# A nanobody on the helical face of a tail assembly chaperone

## The covered surface

The surface covered by the binder is mostly helical. Two helical stretches of the target line it with nonpolar side chains, a short strand borders it, and a loop closes one edge. Charged residues sit among the nonpolar ones, so a binder here has to satisfy both kinds of chemistry. The target is a tail assembly chaperone from Alphaproteobacteria, a class of protein that assists the building of phage tails.

Target sequence: MADRTFTITKDGDEIPVIYTDDVLSEFRENKVALVDAEIETLRDRLFDRDDPPADAPRGADTRLGIVGPLIMEALDEGKETVVAQCVLWLAARHPEITGLEIFFGQFRYVSTAGADGASSMVH

The binder is a nanobody, a single antibody domain that reaches its target mainly through three loops, CDR1, CDR2 and CDR3.

Starting nanobody: QVQLQESGGGSVQAGGSLRLSCVASGSIASIDEMDWYRQAPGKQRELVAGINGDGFKNYGDFVKGRFTISRDNAKNTVYLQMDSLKPEDTAVYYCAADEGILGVSGKQYWGHGTQVTVSS

Predicted starting complex, target first:
């Protein structure tokens, strides 16, 4: 039985989110599509509330722009259960993403693919 | 519709214990996480504990290991075991649930609350 770790760094403090392959497999089978729908509903609600600048690139998973802020809000509210579900969603839909950095109210994803490039971090 | 019913509140001396129960009924298939909140007079409502369908738990910072949340899925019941109670724990305790796994896009349900009074 292997543990997996998704690392959140918030203002220099590391917050590891630990889960097993079995937990991830159950999430994929039973929950991931439901979580997709929740994220997509929130995304559609946010666009209806405000008319944001047209800056969503084609082909990018726009749900990543929803999930990062959800994690930040859940951490601020002490809802670690919501953080865990968001992390499982990331592991299921974006396995290349291994962490999240939060700095001064901003966030960026940490990815294995970008760690070796000309720049230091991948979005 | 989902109905949430709390029980187990009461009066106890400091250092004592209480066990709260919350039973969910109705259209509960869409409910994953169930939470306990509390509200003391003149204070804002604050999260005490939560537990989801996968067994993930979280607690408010003030709990400091004194409370334990648990769940009986067969009875659709969530429990809050409260030990080492302090007068500062005096509040109305509410059971809450949100539709969905993240609880961010659906309806929210609340029980009527149960009074906990801890005397010094």
């Amino acid at each position: 039985m292997a543990d997996r770790t998704f690392t959140i760094t918030k203002d220099g403090d590391e917050i590891p989110v630990i889960y097993t392959d079995d937990v991830l497999s159950e999430f994929r089978e039973n929950k991931v599509a439901l979580v997709d729908a929740e994220i997509e509903t929130l995304r559609d609600r946010l666009f209806d509330r405000d008319d944001p600048p047209a800056d969503a690139p084609r082909g990018a998973d726009t749900r990543l722009g929803i999930v990062g802020p959800l994690i930040m809000e859940a951490l601020d509210e002490g809802k670690e259960t919501v953080v865990a579900q968001c992390v499982l969603w990331l592991a299921a839909r974006h396995p290349e993403i291994t962490g999240l950095e939060i700095f001064f109210g901003q966030f960026r994803y940490v990815s294995t693919a970008g760690a070796d490039g000309a720049s230091s971090m991948v979005h | 519709q989902v109905q949430l019913q709390e029980s187990g509140g009461g009066s106890v001396q400091a250092g004592g214990s209480l066990r709260l129960s919350c039973v969910a009924s109705g259209s509960i298939a869409s409910i994953d996480e169930m939470d306990w909140y509390r509200q003391a007079p003149g204070k804002q409502r604050e999260l005490v504990a939560g537990i989801n369908g996968d067994g993930f738990k979280n607690y408010g910072d003030f709990v400091k290991g004194r409370f334990t949340i648990s769940r009986d899925n067969a009875k659709n019941t969530v429990y809050l075991q409260m030990d080492s109670l302090k007068p500062e724990d005096t509040a109305v305790y509410y059971c809450a649930a949100d539709e969905g796994i993240l609880g961010v896009s659906g309806k929210q349900y609340w029980g009527h609350g149960t009074q906990v009074t801890v005397s010094s």

All structures described here are models, and each effect on binding is read from a computed interface score, not from a laboratory measurement. Residues are numbered sequentially along each chain.

In the starting model, CDR3 lies on the target's helices. Binder Ile101 and Leu102 rest against target Leu34, Val35 and Gln85, and their backbones hydrogen-bond to target Glu38. Binder Val104 meets target Leu42 and Leu70. In CDR1, binder Asp32 forms a salt bridge with target Lys31, as does binder Asp54 in CDR2. Binder Phe56 and Asn58, also in CDR2, cover the target's Gly78–Ala84 segment.

## CDR3 and CDR1 on the helices

The first variant combines F56I, G100V and L102Y. Phe56 lies against target Thr81 and Ala84, Gly100 only grazes target Glu38, and Leu102 fills a space between target Val35, Glu38, Gln85 and Cys86 while its backbone hydrogen-bonds to Glu38. Binding is evaluated for the three substitutions together, which are predicted to hurt it severely. The model gives no dependable placement for the new side chains. Tyrosine is bulkier and more polar than leucine and may fit poorly among the helices, but the variant cannot separate the three effects. The starting design remains the current lead.

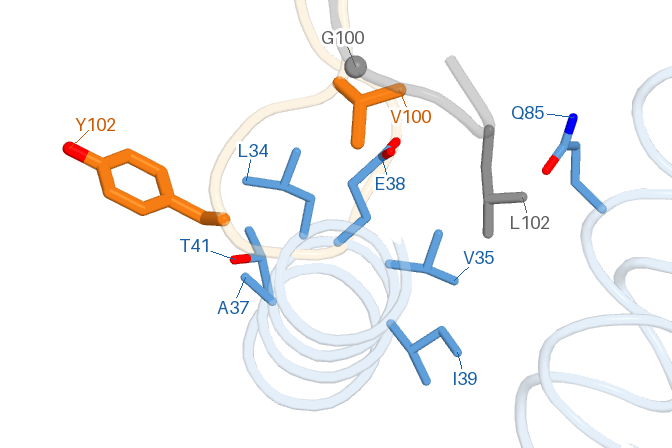
Close-up of L102Y and G100V, laid onto the earlier design's pose, near target Leu34, Val35, Glu38 and Gln85; the old side chains are gray, the new ones orange and the target's residues blue. These views use one predicted model apiece and draw its polar contacts as dashes; the discussion ignores those that don't recur across predictions.

The next variant carries E33I alone. Glu33, in CDR1, hydrogen-bonds to target Thr81 and lies against it. Entry for E33I; relative to the current lead, binding is predicted to improve. Ile33 now touches target Val82 as well as Thr81, and a nonpolar side chain probably suits that pair better than a charged one. Nearby, binder Asp32 gains a hydrogen bond to target Gln85 and binder Asn52 one to the backbone of Thr81, while binder Asp35 loses its salt bridge with target Lys79. E33I is carried forward as the current lead.

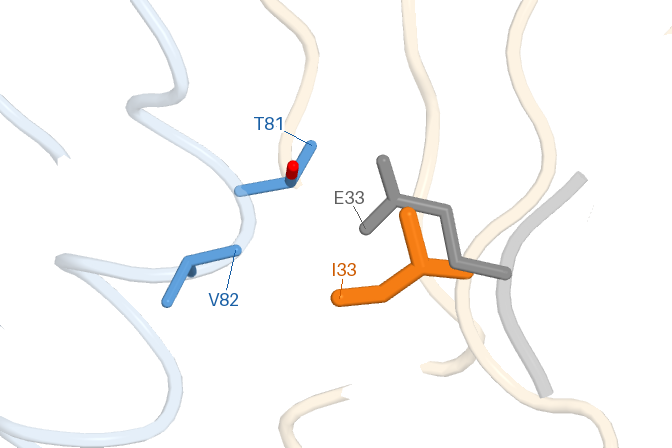
Close-up of E33I beside target Thr81 and Val82.

I101P alters the CDR3 residue that lies against target Lys31, Leu34, Val35 and Gln85 and whose backbone hydrogen-bonds to target Glu38. Affinity for the target after I101P is predicted to be greatly reduced. Pro101 keeps Leu34, Val35 and Gln85 but loses Lys31 and the backbone bond to Glu38, even though binder Val104 gains a backbone bond to the same glutamate. Proline's rigid ring probably restricts the loop in a way isoleucine does not. The current lead is unchanged.

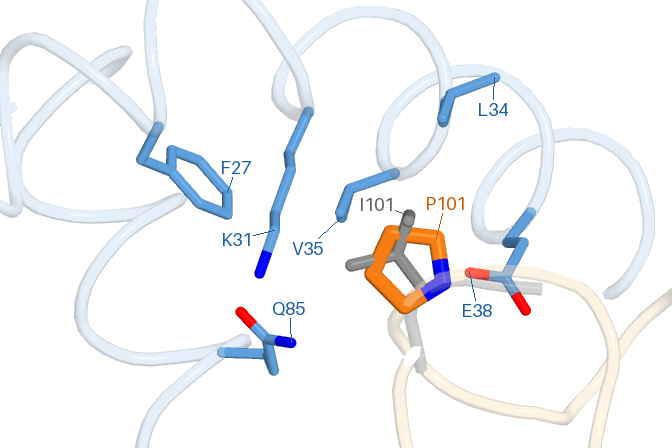
Close-up of I101P near target Lys31, Leu34, Val35, Glu38 and Gln85.

## Around target Lys31 and Glu38

Another variant joins D32R, N52A and F56Y. In the current lead, Asp32 pairs with target Lys31 and hydrogen-bonds to target Gln85, Asn52 bonds to the backbone of target Thr81 and lies against that residue, and Phe56 covers target Ala84. Binding is evaluated for the trio, which is predicted to hurt it severely. The modelled pose shifts. Arg32 finds no lasting partner, Ala52 leans on Gln85, and Tyr56 reaches target Tyr19, Val23, Ala84 and Leu88. An arginine facing Lys31 sets like charges against each other, a plausible contributor, though the three substitutions are not separated. The lead stands.

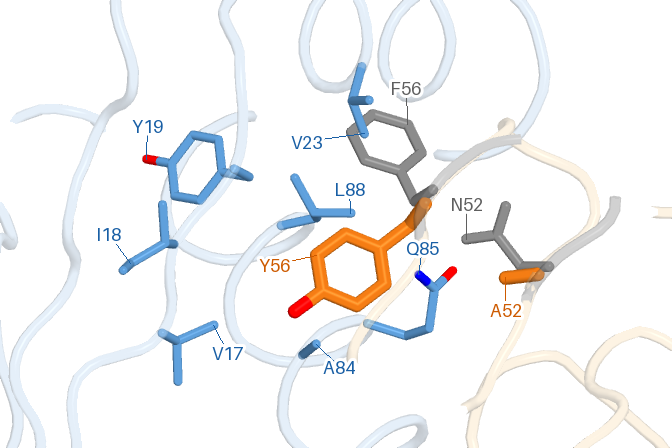
Close-up of F56Y and N52A, with the old binder laid onto the new pose, near target Tyr19, Val23, Ala84, Gln85 and Leu88.

L102E places a charge where Leu102 lies among target Val35, Glu38, Gln85 and Cys86, its backbone bonded to Glu38. Entry for L102E; relative to the current lead, binding is predicted to deteriorate sharply. No reliable position emerges for Glu102. The likely reason is that an acidic side chain is unwelcome in a largely nonpolar space that also borders the acidic Glu38. The current lead is kept.

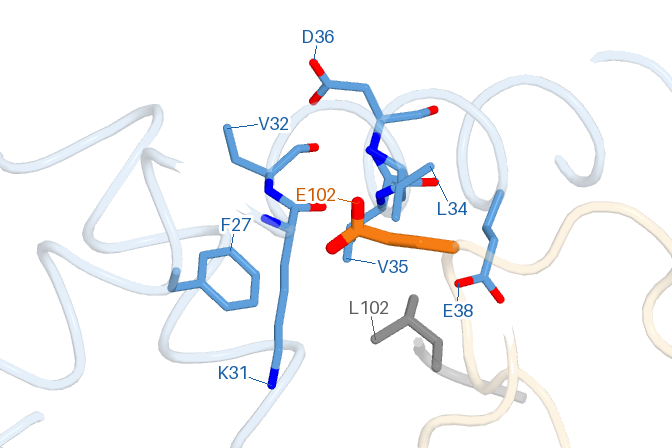
Close-up of L102E, laid onto the earlier design's pose, near target Lys31, Leu34, Val35 and Glu38.

The variant with N58R, L102A and S105K spans two loops. Asn58 hydrogen-bonds to Thr81 and to the backbone of Gly78 and Thr81, all on the target, and lies against target Lys79 and Glu80. Leu102 occupies the site just described, and Ser105 sits loosely by target Glu38 and Arg45. Affinity for the target after these substitutions is predicted to be greatly reduced. The model does not settle the new side chains. Alanine is much smaller than leucine and would leave part of the Leu102 site unfilled, but the loss cannot be assigned to one change. The lead is retained.

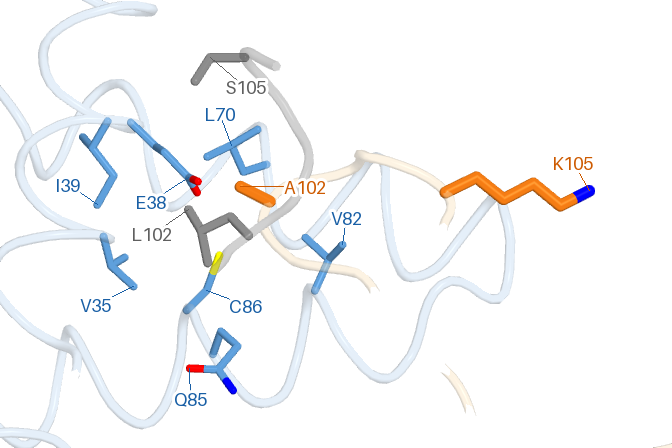
Close-up of L102A and S105K near target Val35, Glu38, Leu70, Gln85 and Cys86.

## CDR1 and CDR2 beside target Thr81 and Gln85

I33Q, D54V and K57S are introduced together. Ile33 lies on target Thr81 and Val82. Asp54 touches target Val23, pairs with Lys31 and hydrogen-bonds to Gln85, though it also sits near the like-charged Glu26 of the target. Lys57 makes only slight contact with target Glu80 and Thr81. Binding is evaluated for this combination, which is predicted to hurt it severely. Gln33 hydrogen-bonds to Thr81 but loses Val82, Val54 rests on Val23 and Lys31 without the salt bridge, and Ser57 changes little. A polar side chain beside Val82 may contribute, although the variant does not isolate it. The current lead is unchanged.

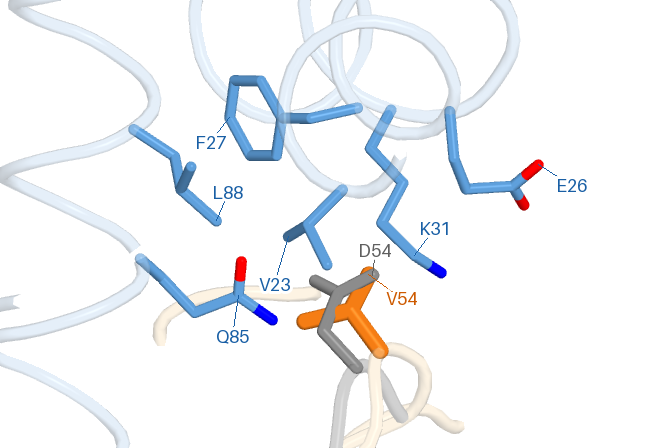
Close-up of D54V near target Val23, Glu26, Lys31 and Gln85.

N52T changes a CDR2 residue that hydrogen-bonds to the backbone of target Thr81 and lies against its side chain. Entry for N52T; relative to the current lead, binding is predicted to improve. Thr52 gives up the hydrogen bond and instead rests on both Thr81 and target Gln85. Binder Ile33 also reaches Gln85, and binder Leu102 reaches target Ile39. Threonine's methyl group probably favors this closer, less polar contact. N52T joins E33I in the current lead.

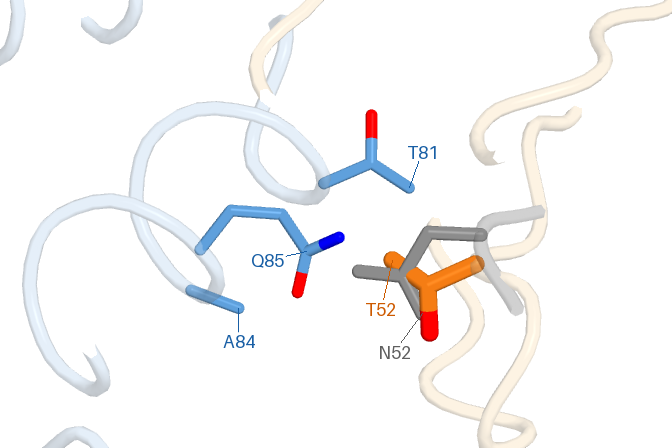
Close-up of N52T near target Thr81, Ala84 and Gln85.

## The CDR3 loop and the edge of CDR2

I101P is now tried on the new lead, where Ile101 touches target Lys31, Leu34 and Val35 and its backbone hydrogen-bonds to both Glu38 and Gln85. Affinity for the target after I101P is predicted to be reduced, plainly but less drastically than in the earlier background. Pro101 again loses Lys31 and the backbone bond to Glu38, while keeping Leu34, Val35 and the bond to Gln85. Binder Gly103 and Val104 gain backbone bonds to Glu38, apparently without making up the loss. Proline's rigidity remains the likely reason. The lead is kept.

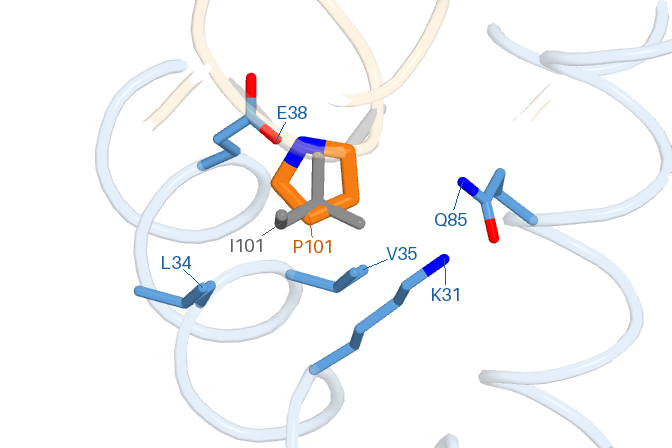
Close-up of I101P near target Lys31, Leu34, Val35, Glu38 and Gln85.

D54A trims a side chain that, in this lead, touches only target Val23. Binding is evaluated for D54A, which is predicted to hurt it severely. The model no longer places Ala54 dependably. So large an effect from so small a contact is not explained by the contacts themselves. The lead does not change.

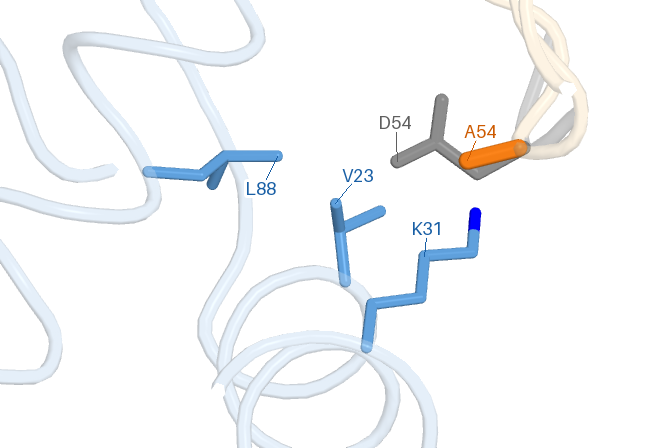
Close-up of D54A, laid onto the earlier design's pose, near target Val23, Lys31 and Leu88.

A further variant unites N58Q, I101P and V104L. Asn58 hydrogen-bonds to the backbone of target Gly78 and lies against Glu80, Ile101 holds the helix contacts described above, and Val104 touches target Leu70. Entry for the trio; relative to the current lead, binding is predicted to deteriorate sharply. Gln58 bonds to Thr81 and to the backbone of Glu80 and Thr81, and Leu104 adds contacts with Glu38. Pro101 keeps only Leu34 and Val35. Proline is a reasonable suspect, since it is also unfavorable alone, but the size of the loss is not accounted for. The lead stands.

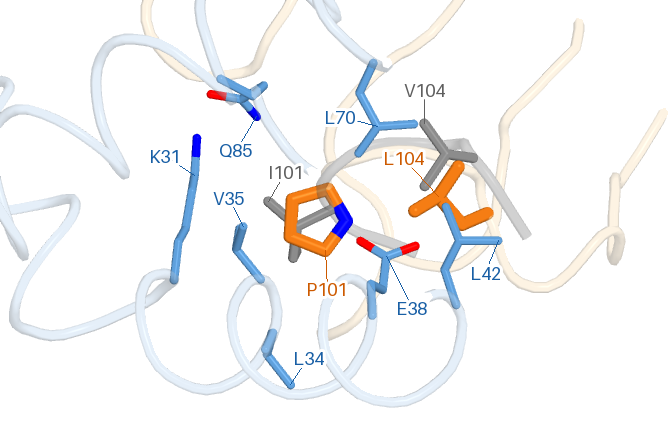
Close-up of I101P and V104L near target Lys31, Leu34, Val35, Glu38, Leu42 and Leu70.

V104L is also examined alone, replacing the valine that touches target Leu70. Affinity for the target after V104L is predicted to be unchanged. Leu104 meets target Glu38, Leu42 and Leu70 and gains a backbone bond to Glu38, while binder Ile101 loses its backbone bond to Gln85. Both residues are nonpolar and similar in size, so a small net effect is reasonable. Valine stays in the lead.

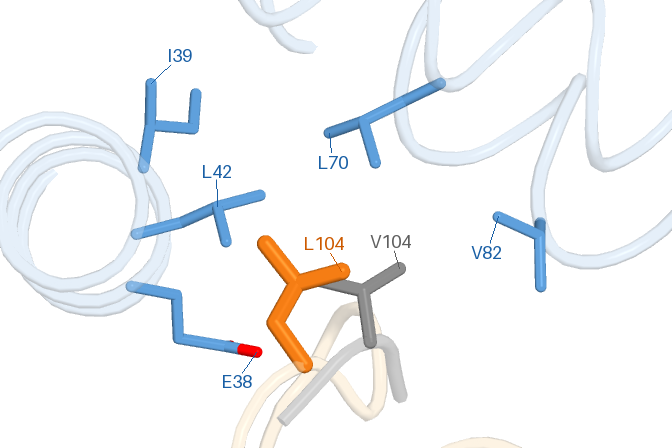
Close-up of V104L near target Glu38, Ile39, Leu42 and Leu70.

## The target's Gly78–Thr81 segment

This variant combines D54A, N58Q and D98P. Asp54 touches target Val23, Asn58 bonds to the backbone of Gly78 and lies against Glu80, and Asp98, in CDR3, forms a salt bridge with target Lys79. Binding is evaluated for the combination, which is predicted to help it. Gln58 now hydrogen-bonds to the backbone of Gly78, Glu80 and Thr81. Ala54 sits lightly near Val23 and Leu88, and Pro98 has no lasting contact. Glutamine's longer side chain probably allows the wider reach, though the gain belongs to the three substitutions jointly. All three enter the current lead.

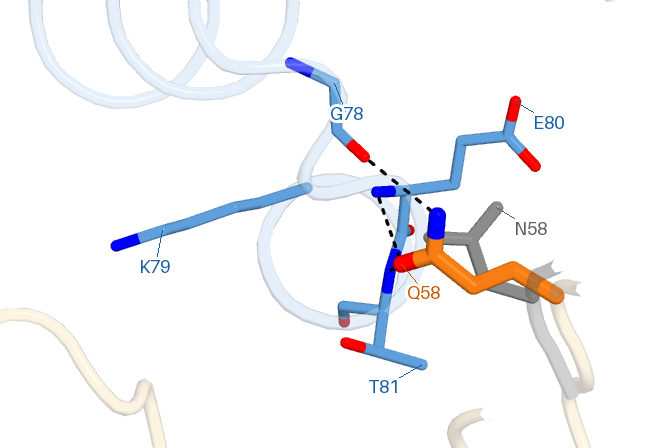
Close-up of N58Q near target Gly78, Lys79, Glu80 and Thr81.

## From target Lys31 to Gln85

I101V shortens the side chain that lies on target Lys31, Leu34 and Val35. Entry for I101V; relative to the current lead, binding is predicted to persist unchanged. Val101 keeps every one of these contacts, along with the backbone bonds to Glu38 and Gln85. The two side chains are alike in shape and polarity, which likely explains the result. Isoleucine is retained.

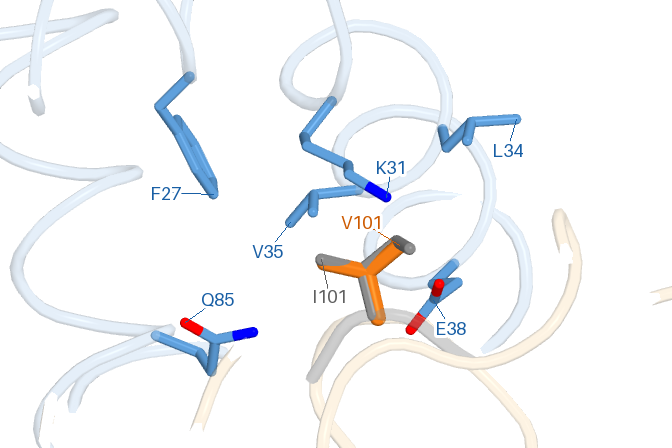
Close-up of I101V near target Lys31, Leu34, Val35, Glu38 and Gln85.

D32F replaces the aspartate that pairs with target Lys31 and hydrogen-bonds to target Gln85. Affinity for the target after D32F is predicted to be greatly reduced. Phe32 still lies on Lys31 but can offer neither the charge nor the hydrogen bond, and that loss is the likely reason. The lead is unchanged.

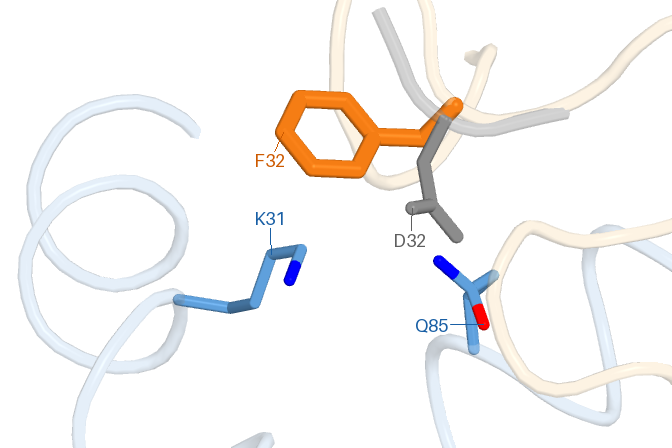
Close-up of D32F near target Lys31 and Gln85.

Q58F, I101K and G103S are made together. Gln58 holds the backbone of target Gly78, Glu80 and Thr81, Ile101 covers the Lys31–Val35 stretch, and Gly103 passes close to target Glu38 and Val82. Binding is evaluated for the set, which is predicted to hurt it severely. No trustworthy arrangement of the new side chains results. Lys101 would bring a positive charge towards Lys31, which may contribute, but the effects remain entangled. The current lead stays.

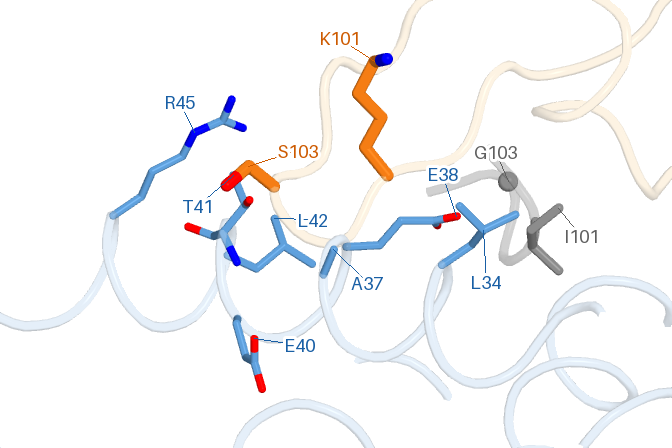
Close-up of I101K and G103S, laid onto the earlier design's pose, near target Leu34, Glu38, Leu42 and Arg45.

A54Y, Q58S and L102Y also come as a set. Ala54 lies lightly near target Val23 and Leu88, Gln58 makes its three backbone contacts, and Leu102 touches target Val35, Glu38, Ile39, Gln85 and Cys86. Entry for the set; relative to the current lead, binding is predicted to deteriorate sharply. The new side chains have no well-defined positions. Serine is too short to match glutamine's reach, one possible factor among three. The lead is kept.

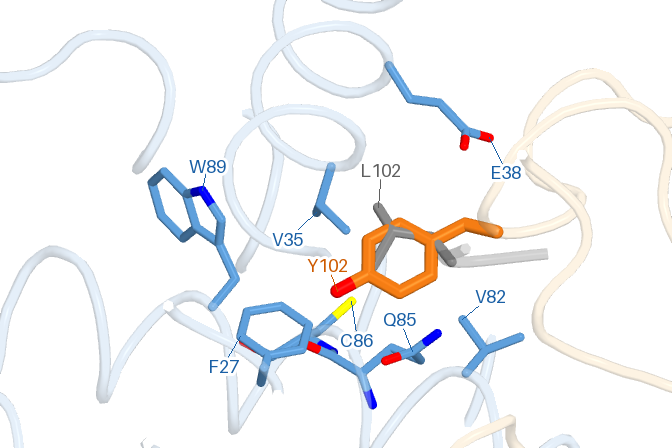
Close-up of L102Y near target Val35, Glu38, Val82, Gln85 and Cys86.

## The final complex

The best design overall is therefore the lead that carries E33I, N52T, D54A, N58Q and D98P. Its binding is predicted to be far stronger than that of the starting nanobody, and its modelled interface is well defined.

Final nanobody: QVQLQESGGGSVQAGGSLRLSCVASGSIASIDIMDWYRQAPGKQRELVAGITGAGFKQYGDFVKGRFTISRDNAKNTVYLQMDSLKPEDTAVYYCAAPEGILGVSGKQYWGHGTQVTVSS

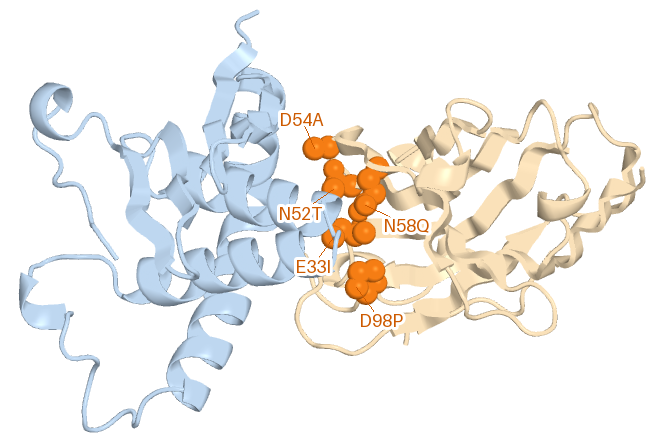
The whole final complex, with the target in pale blue, the binder in pale orange and the side chains that differ from the start as orange spheres.

## What this surface asks of a binder

The predictions favor a nonpolar CDR3 on the target's helices. Binder position 102 calls for leucine: glutamate alone is strongly unfavorable, and alanine and tyrosine appear only in combinations that fail. Position 101 accepts isoleucine or valine, whereas proline is unfavorable in both backgrounds tested alone. Position 104 tolerates valine or leucine equally.

CDR1 needs two different characters side by side. Position 32 should stay acidic to meet target Lys31; phenylalanine alone is predicted to be costly, and arginine fares badly in company. Position 33 prefers isoleucine to glutamate beside Thr81 and Val82.

In CDR2, threonine is favored at position 52. Glutamine at 58 offers a good reach to the target's Gly78–Thr81 backbone, but it appears in one favorable and one unfavorable combination, so its own value is open. Phenylalanine at 56 covers target Val17, Ile18, Tyr19, Ala84 and Leu88 in the final model and is best left in place, although its replacements were never tested singly. Position 54 depends on context: alanine is harmful alone yet acceptable alongside N58Q and D98P.

What the predictions advise against, then, is charge in the Leu102 site, proline at 101, and the loss of the acidic partner for Lys31.